The target is a bacterial PAS/PAC sensor protein: MMVNDQVMGSLIEQNPDAMIFADTDGKILVWNEAAQRVFGFTKDEAIGESLDIIIPEKLRGPHWRGYDEAIKNRGTKYLGKSMPTKAIHSEGSTIYVELGFSIVLDDKNEVMGVLSSARDITKRFKEERAKREKSK

The starting binder is a nanobody (VHH), numbered sequentially along its chain: DVQLVESGGGVVQPGGSLRLSCVASGYSFSSLNMGWYRQAPGKEREKVAHIFVNGLKTYADSAKGRFTISRDESKNTVYLQMNSLRPEDTAAYYCRAYISLTGVEYWGQGTLVTVSS

In silico complex, binder last:
């Protein structure tokens, strides 16, 4: 079987981690099934909106500075790193996600946007924090 | 099951205003992500506005600055205030409820809005 556009699309859509692609202005263009499960917004609710919909207000300034810097440099200092990042669910709860980032280039080496992967780590994060509090 | 009943559609001249209402029942209203969609003849159904449990409101580009979504918890009702209406806004308007915990969405039967001189 040849790998075609349908197979590649399915690999993104059915990825167990959330897959979000946003343009250089941070407008959401791709939002897979796992993104809906993790963040609570459906594809119709998220496509065309700013990444702000999942970013806590006080984190937006730092986020957009990092976003713009990554695009300018065609890379991110967070490659290969995993850090818990706070995010907002459509129902208002705070969740914690482990993020991966990639700057996506076209065949002319121009930036198309930013691919983010996210794994919900809320339960693990809270359990690890609780262990540290008990051992004090 | 969630039941959604829309009202407020009608015929209006360009530049006019209409207020759509959607009463929801059968589920805790405060737990519903609510929205308005529309479908013009020969076109696909498209997003107009959403109001989420977390209080966030979002609008399609075609609606920004002219339409306002709101909700009244005491009446289990979501509204769409439509101002500065244009012939392009002519469509059937559908109320939508979504429960992110279960992944289930519900639709009303629609209310017709016609903008013509």
């Amino acid at each position: 079987m040849m790998v075609n556009d349908q197979v590649m699309g399915s690999l993104i859509e059915q990825n167990p981690d959330a897959m979000i692609f946003a343009d250089t202005d941070g407008k959401i263009l791709v939002w897979n099934e796992a993104a809906q499960r993790v963040f609570g917004f459906t594809k119709d609710e998220a496509i065309g909106e700013s990444l702000d919909i999942i970013i806590p207000e006080k984190l937006r300034g730092p986020h957009w500075r990092g976003y713009d810097e990554a695009i300018k440099n065609r890379g991110t200092k967070y490659l290969g790193k995993s850090m818990p990042t706070k995010a907002i669910h459509s129902e208002g709860s705070t969740i914690y996600v482990e993020l991966g980032f990639s700057i996506v280039l076209d065949d002319k080496n121009e930036v198309m946007g930013v691919l983010s992967s996210a794994r919900d780590i809320t339960k693990r994060f809270k359990e690890e924090r609780a262990k540290r509090e008990k051992s004090k | 099951d969630v039941q959604l009943v829309e009202s407020g559609g009608g015929v209006v001249q360009p530049g006019g205003s209409l207020r759509l209402s959607c009463v929801a029942s059968g589920y805790s209203f405060s737990s519903l992500n609510m929205g308005w969609y529309r479908q013009a003849p020969g076109k696909e159904r498209e997003k107009v506005a959403h109001i989420f449990v977390n209080g966030l409101k979002t609008y399609a580009d075609s609606a920004k600055g002219r339409f306002t979504i709101s909700r009244d918890e005491s009446k289990n009702t979501v509204y769409l205030q439509m101002n500065s209406l244009r012939p392009e806004d002519t469509a059937a308007y559908y109320c939508r409820a979504y429960i992110s915990l279960t992944g289930v969405e519900y639709w009303g039967q629609g209310t017709l809005v016609t903008v013509s001189s």

All structures and binding effects here are computed rather than measured, and they may be mistaken.

The first mutant combines N33→R in CDR1 with L101→Y in CDR3. N33 hydrogen-bonds to target S90, while L101 only grazes target E91. The predicted effect is negative. R33 keeps the S90 bond and adds salt bridges to target E45 and E91 and a hydrogen bond to the G40 backbone, while binder D61 pairs with target K27. However, Y101 finds no steady partner, and binder N54 trades its hold on target H89 and S90 for packing on G92. That loss or the bulky tyrosine may outweigh the gains.

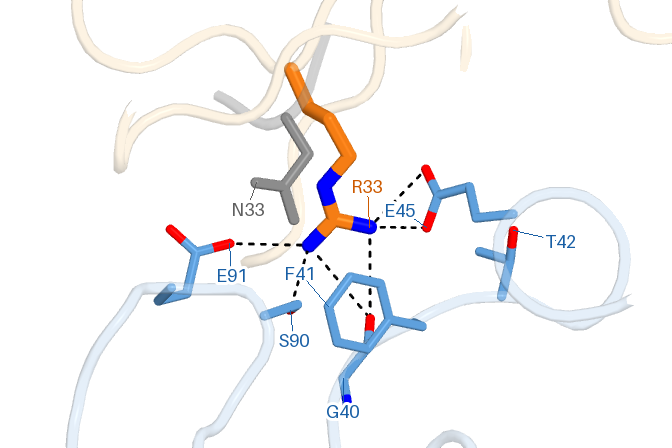
N33→R near target G40, E45, S90 and E91, with the old side chain gray, the new one orange and target residues blue. Only one of the repeated predictions is pictured each time, with dashes for its possible hydrogen bonds; only those that persist from model to model count as bonds in the text.

Next come V53→I and K57→I in CDR2, where V53 rests against target E91 and K57 has no stable contact. Here the predicted effect is negative. The new isoleucine at 53 still packs on E91 and I57 stays unengaged, so the contacts offer no explanation.

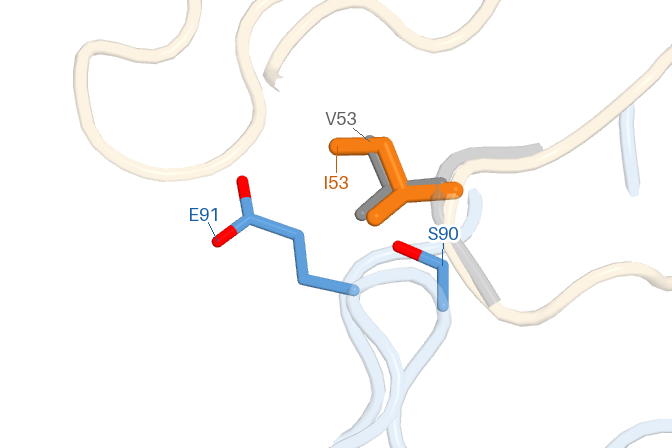
Binder V53→I beside target S90 and E91.

N33→R is then paired with N54→T in CDR2. N33 bonds to target S90, and N54 packs on S90 and hydrogen-bonds to the backbone of H89 and S90. The predicted effect is positive, and this becomes the best design so far. R33 again reaches target G40, E45, S90 and E91, and the D61 bridge to target K27 reappears. T54 gives up the backbone bonds to pack on E91, and binder S100 slips off G40. An arginine between two glutamates makes chemical sense, but it also features in the first mutant, so its partner replacement evidently matters.

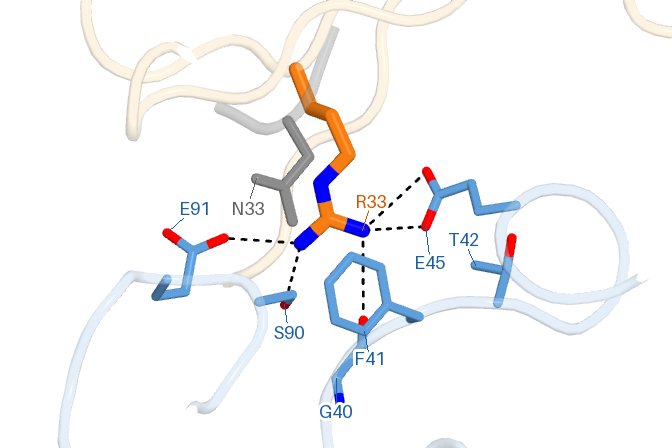
N33→R among target G40, F41, T42, E45, S90 and E91.

On that background, CDR2 receives L56→Y, T58→Q and Y59→K. L56 lies against target F41, T58 against E49, and Y59 just brushes E49. The predicted effect is strongly negative, and the binder can no longer be placed reliably. Larger side chains at 56 and 58 may crowd the surface, though the three replacements cannot be separated.

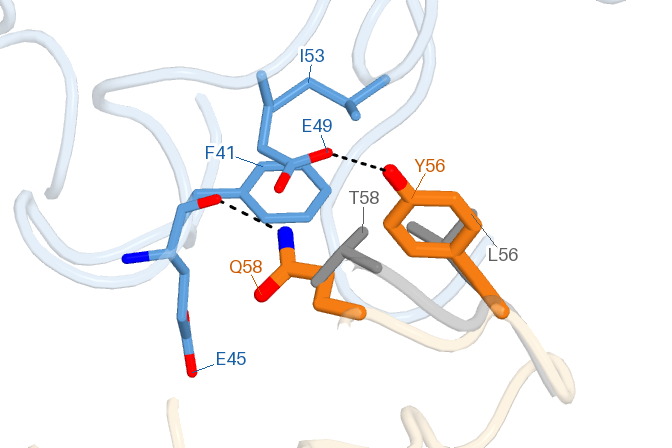
L56→Y and T58→Q near target F41, E45, E49 and I53.

Another mutant carries R33→L and, in CDR3, S100→R. R33 links target G40, E45, S90 and E91, and S100 packs on E91. With no dependable complex emerging, the predicted effect is heavily negative. Leucine can make none of the salt bridges or side-chain hydrogen bonds of R33, and an arginine at 100 may be too long for its site.

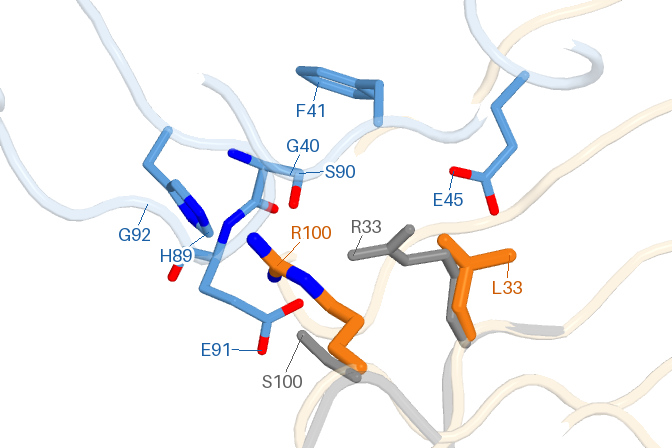
R33→L and S100→R, laid onto the earlier design's pose, near target G40, E45, S90 and E91.

F52→Y, V53→D and Y59→F all fall in CDR2. F52 packs against target F41 and E45, while V53 and Y59 lightly touch E91 and E49, respectively. Together they have a large negative predicted effect and leave the binding mode uncertain. Aspartate would bring a negative charge up to E91, a plausible cause, although the added hydroxyl at 52 could also fit poorly.

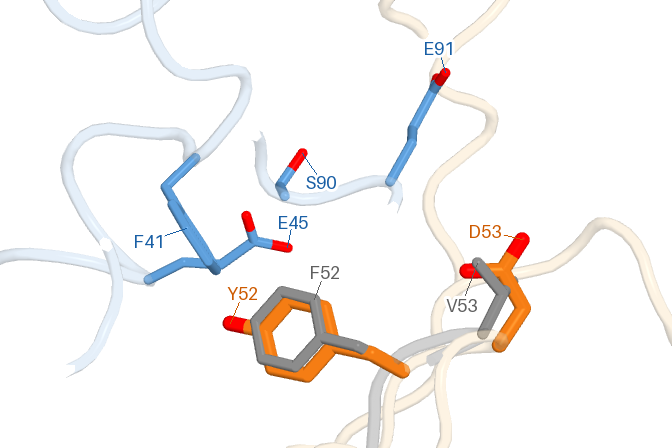
F52→Y and V53→D near target F41, E45, S90 and E91.

V53→R is tried with V104→E in CDR3. V53 makes only glancing contact with target E91, and V104 has no steady partner. The predicted effect is positive, so both are kept in the best design so far. R53 forms a salt bridge with E91, while E104 remains unengaged. Complementary charge is the likeliest reason, and fits the poorer mutants with isoleucine or aspartate here, though none isolates the position.

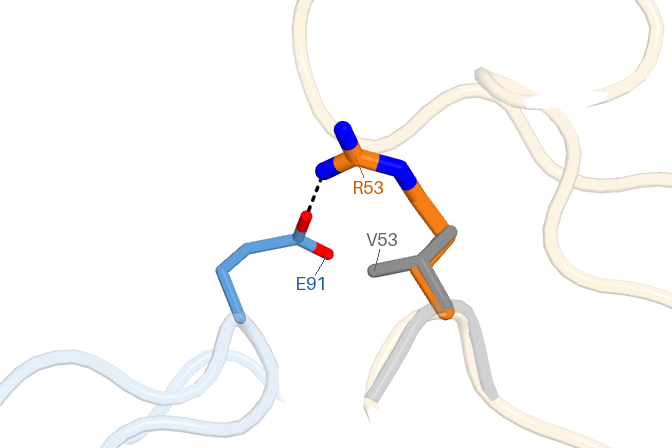
V53→R beside target E91.

The following mutant has S31→R and L32→F in CDR1 and I99→N in CDR3, none of whose original residues holds the target steadily. Its predicted effect is negative. The new side chains make no lasting contact either, and binder R96 stops packing on target E45. The cause may be indirect, perhaps a change in loop shape.

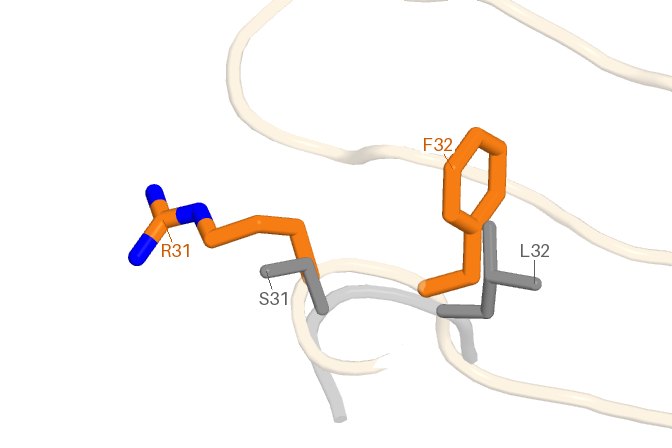
S31→R and L32→F, with no target residue close enough to draw.

F52→V and Y59→H are combined with R96→Y in CDR3. F52 sits on target F41 and E45, Y59 skims E49, and R96 both packs on E45 and forms a salt bridge with it. The predicted effect is sharply negative, with no trustworthy placement of the binder. Losing an aromatic ring and a positive charge around the same glutamate probably removes too much support.

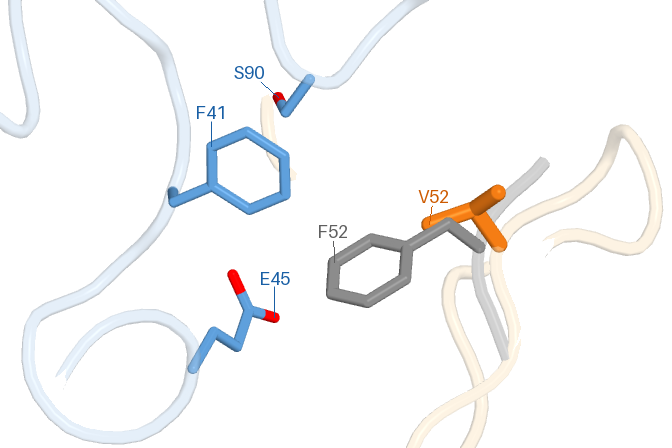
F52→V, laid onto the earlier design's pose, near target F41, E45 and S90.

S31→R and L32→F are then tested without the change at 99, again replacing residues with no stable target contact. The predicted effect comes out negative. Neither new residue engages, and binder S100 loses its hydrogen bond to target E91. The pair is thus unfavorable even without I99→N, though either member could be responsible.

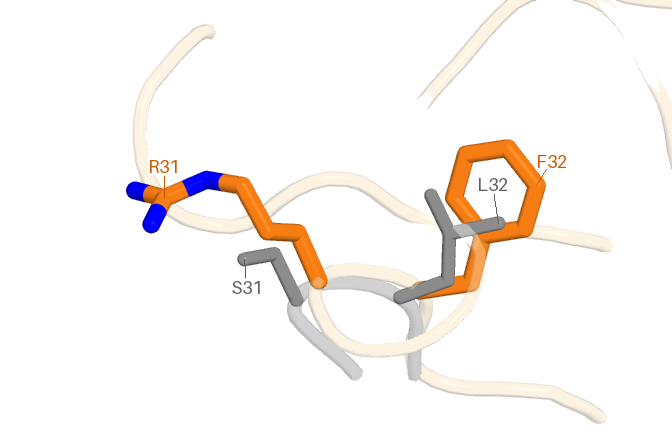
S31→R and L32→F, shown without target residues because none lies close enough.

Two CDR3 replacements follow, R96→I and S100→I. R96 pairs with target E45, and S100 hydrogen-bonds to E91. This mutant has a strongly negative predicted effect and no well-defined complex. Isoleucine offers neither charge nor a side-chain hydrogen bond, so both glutamates presumably lose a polar partner.

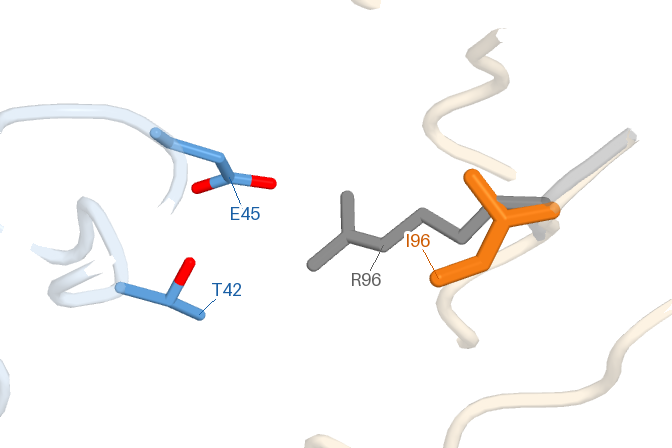
R96→I, laid onto the earlier design's pose, near target T42 and E45.

S31→R and I99→N are now joined by M34→F in CDR1. None of the three old residues has a steady target contact. The predicted effect is positive, and all three enter the best design so far. R31 now forms a salt bridge with target E91, while F34 and N99 stay unengaged and binder R33 loses its packing on E45 but keeps the bridge. Since R31 found no partner alongside F32, its value seems to depend on its neighbors. Keeping L32 or adding F34 may help aim it at E91.

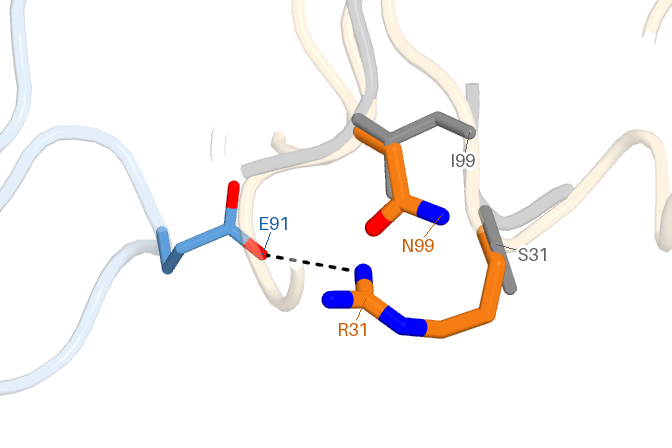
S31→R and I99→N, with target E91.

The next mutant brings together H50→Y and T54→M in CDR2 and Y98→Q in CDR3. H50 packs on target E45 and T54 on E91, while Y98 hydrogen-bonds to Q36 and lies against T42. The predicted effect is very negative, and no convincing binding mode is found. Two side chains grow and an aromatic contact disappears at once, so either crowding or lost packing could be at work.

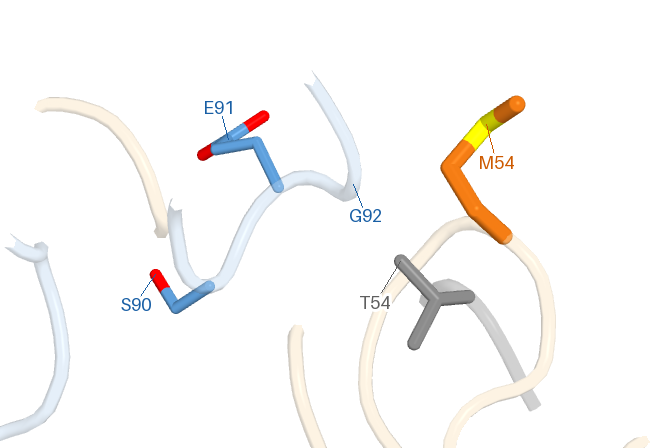
T54→M near target S90, E91 and G92.

R96→K and S100→K put lysines into CDR3, where R96 pairs with target E45 and S100 packs on and hydrogen-bonds to E91. The predicted effect is negative by a wide margin. K96 bridges to target D44 instead of E45, and K100 only brushes G40, H89, S90 and E91, although binder R33 regains its packing on E45. Positive charge alone appears insufficient: the shape of arginine at 96 and the small size of serine at 100 may both matter.

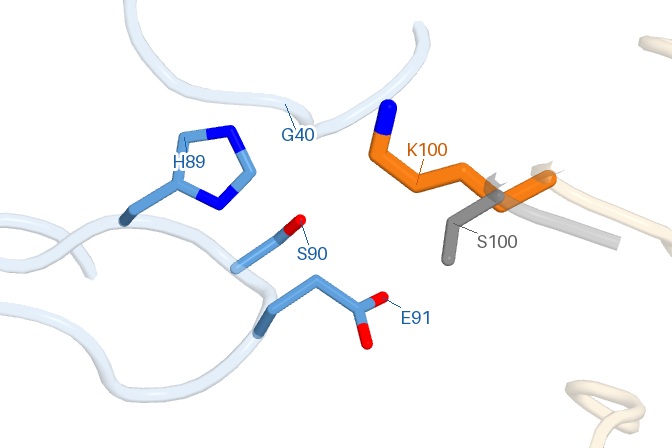
S100→K near target G40, H89, S90 and E91.

Then come R31→E in CDR1 and T58→S and Y59→L in CDR2. R31 bridges to target E91, T58 packs on E49, and Y59 is at the edge of contact with E49. A large negative effect is predicted, and the binder's position becomes uncertain. Reversing the charge at 31 would turn attraction to E91 into repulsion, while the smaller residues at 58 and 59 may add to the cost.

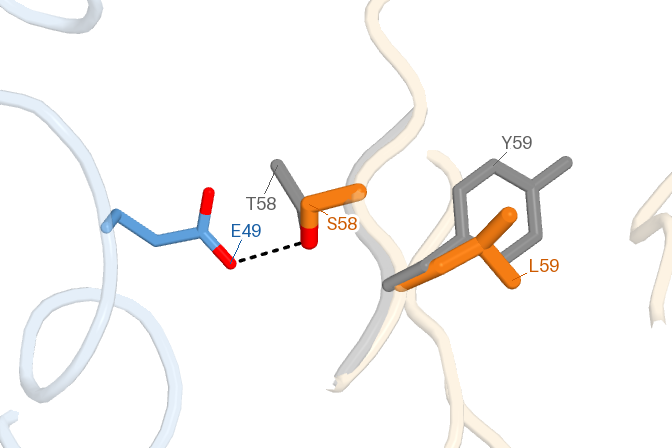
T58→S and Y59→L beside target E49.

R53→N and L56→I change two CDR2 contacts: R53 packs on and bridges to target E91, and L56 rests on F41. The predicted effect is strongly negative. N53 scarcely reaches E91, I56 has no stable contact, and binder S100 stops packing on E91. A new hydrogen bond from binder R96 to target T42 apparently cannot make up for this. Both the charge at 53 and the shape of leucine at 56 may be needed.

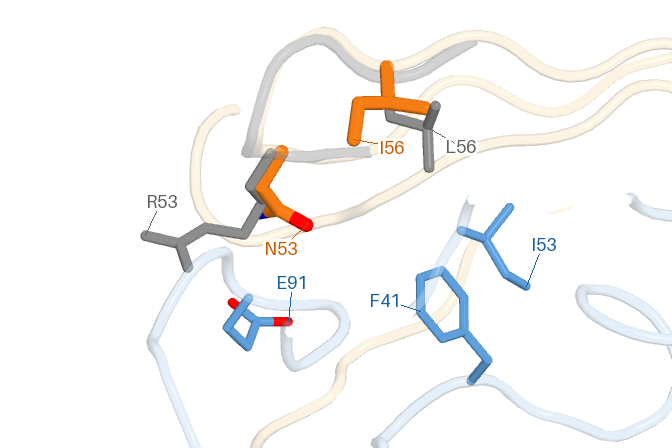
Binder R53→N and L56→I near target F41, I53 and E91.

T58→V is combined with R96→Y, replacing residues that pack on target E49 and bridge to E45, respectively. For this pair the predicted effect is severely negative. V58 packs on both glutamates, but Y96 has no steady contact. In the binder's framework, K47 loses its E49 salt bridge and its bonds to the backbone of target E45 and I47. Binder Y37 and K47 gain contacts with target D44, and R33 packs on E45, but these probably do not replace the lost charge pairs.

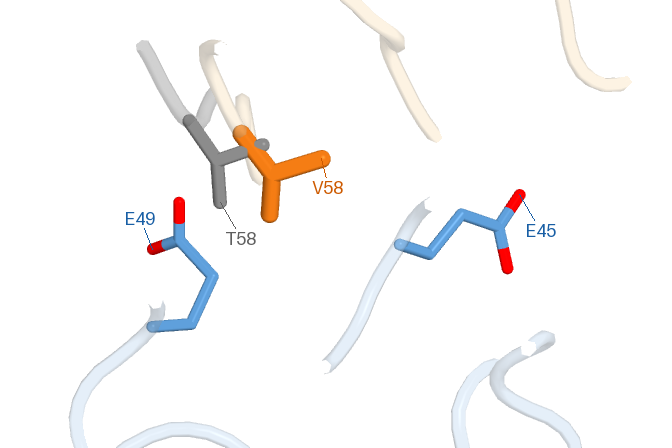
T58→V near target E45 and E49.

The best design overall is the one made by S31→R, M34→F and I99→N, which also inherits N33→R, V53→R, N54→T and V104→E. Its predicted binding is far better than that of the starting nanobody, and its interface is modelled with confidence.

Its sequence is: DVQLVESGGGVVQPGGSLRLSCVASGYSFSRLRFGWYRQAPGKEREKVAHIFRTGLKTYADSAKGRFTISRDESKNTVYLQMNSLRPEDTAAYYCRAYNSLTGEEYWGQGTLVTVSS

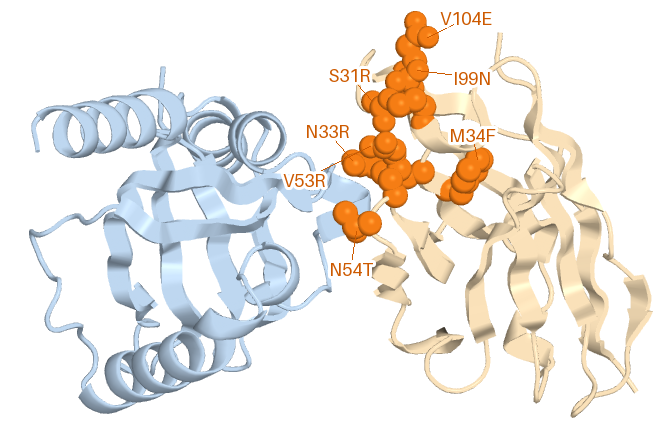
The whole final complex, with the target pale blue, the binder pale orange and side chains that differ from the start as orange spheres.

For this target, the predictions favor well-placed arginines facing the acidic pair E45 and E91. Binder R31 and R53 pair with E91, R96 pairs with E45, and R33 spans both while hydrogen-bonding to target G40 and S90. The framework adds two charge pairs, binder K47 with target E49 and binder D61 with target K27.

Around these, the favored binder has F52 and L56 against target F41, H50 against E45, and Y98 on Q36 and T42. Small polar side chains complete the fit, with binder T54 and S100 at target E91 and T58 at E49.

The predictions argue against acidic residues near target E91, the loss of arginine at binder positions 33, 53 or 96, bulky residues at 100, and phenylalanine at 32 alongside R31. Because every mutant carries several replacements, these preferences are inferred from combinations, and the contributions of binder F34, N99 and E104, which make no steady target contact, remain unresolved.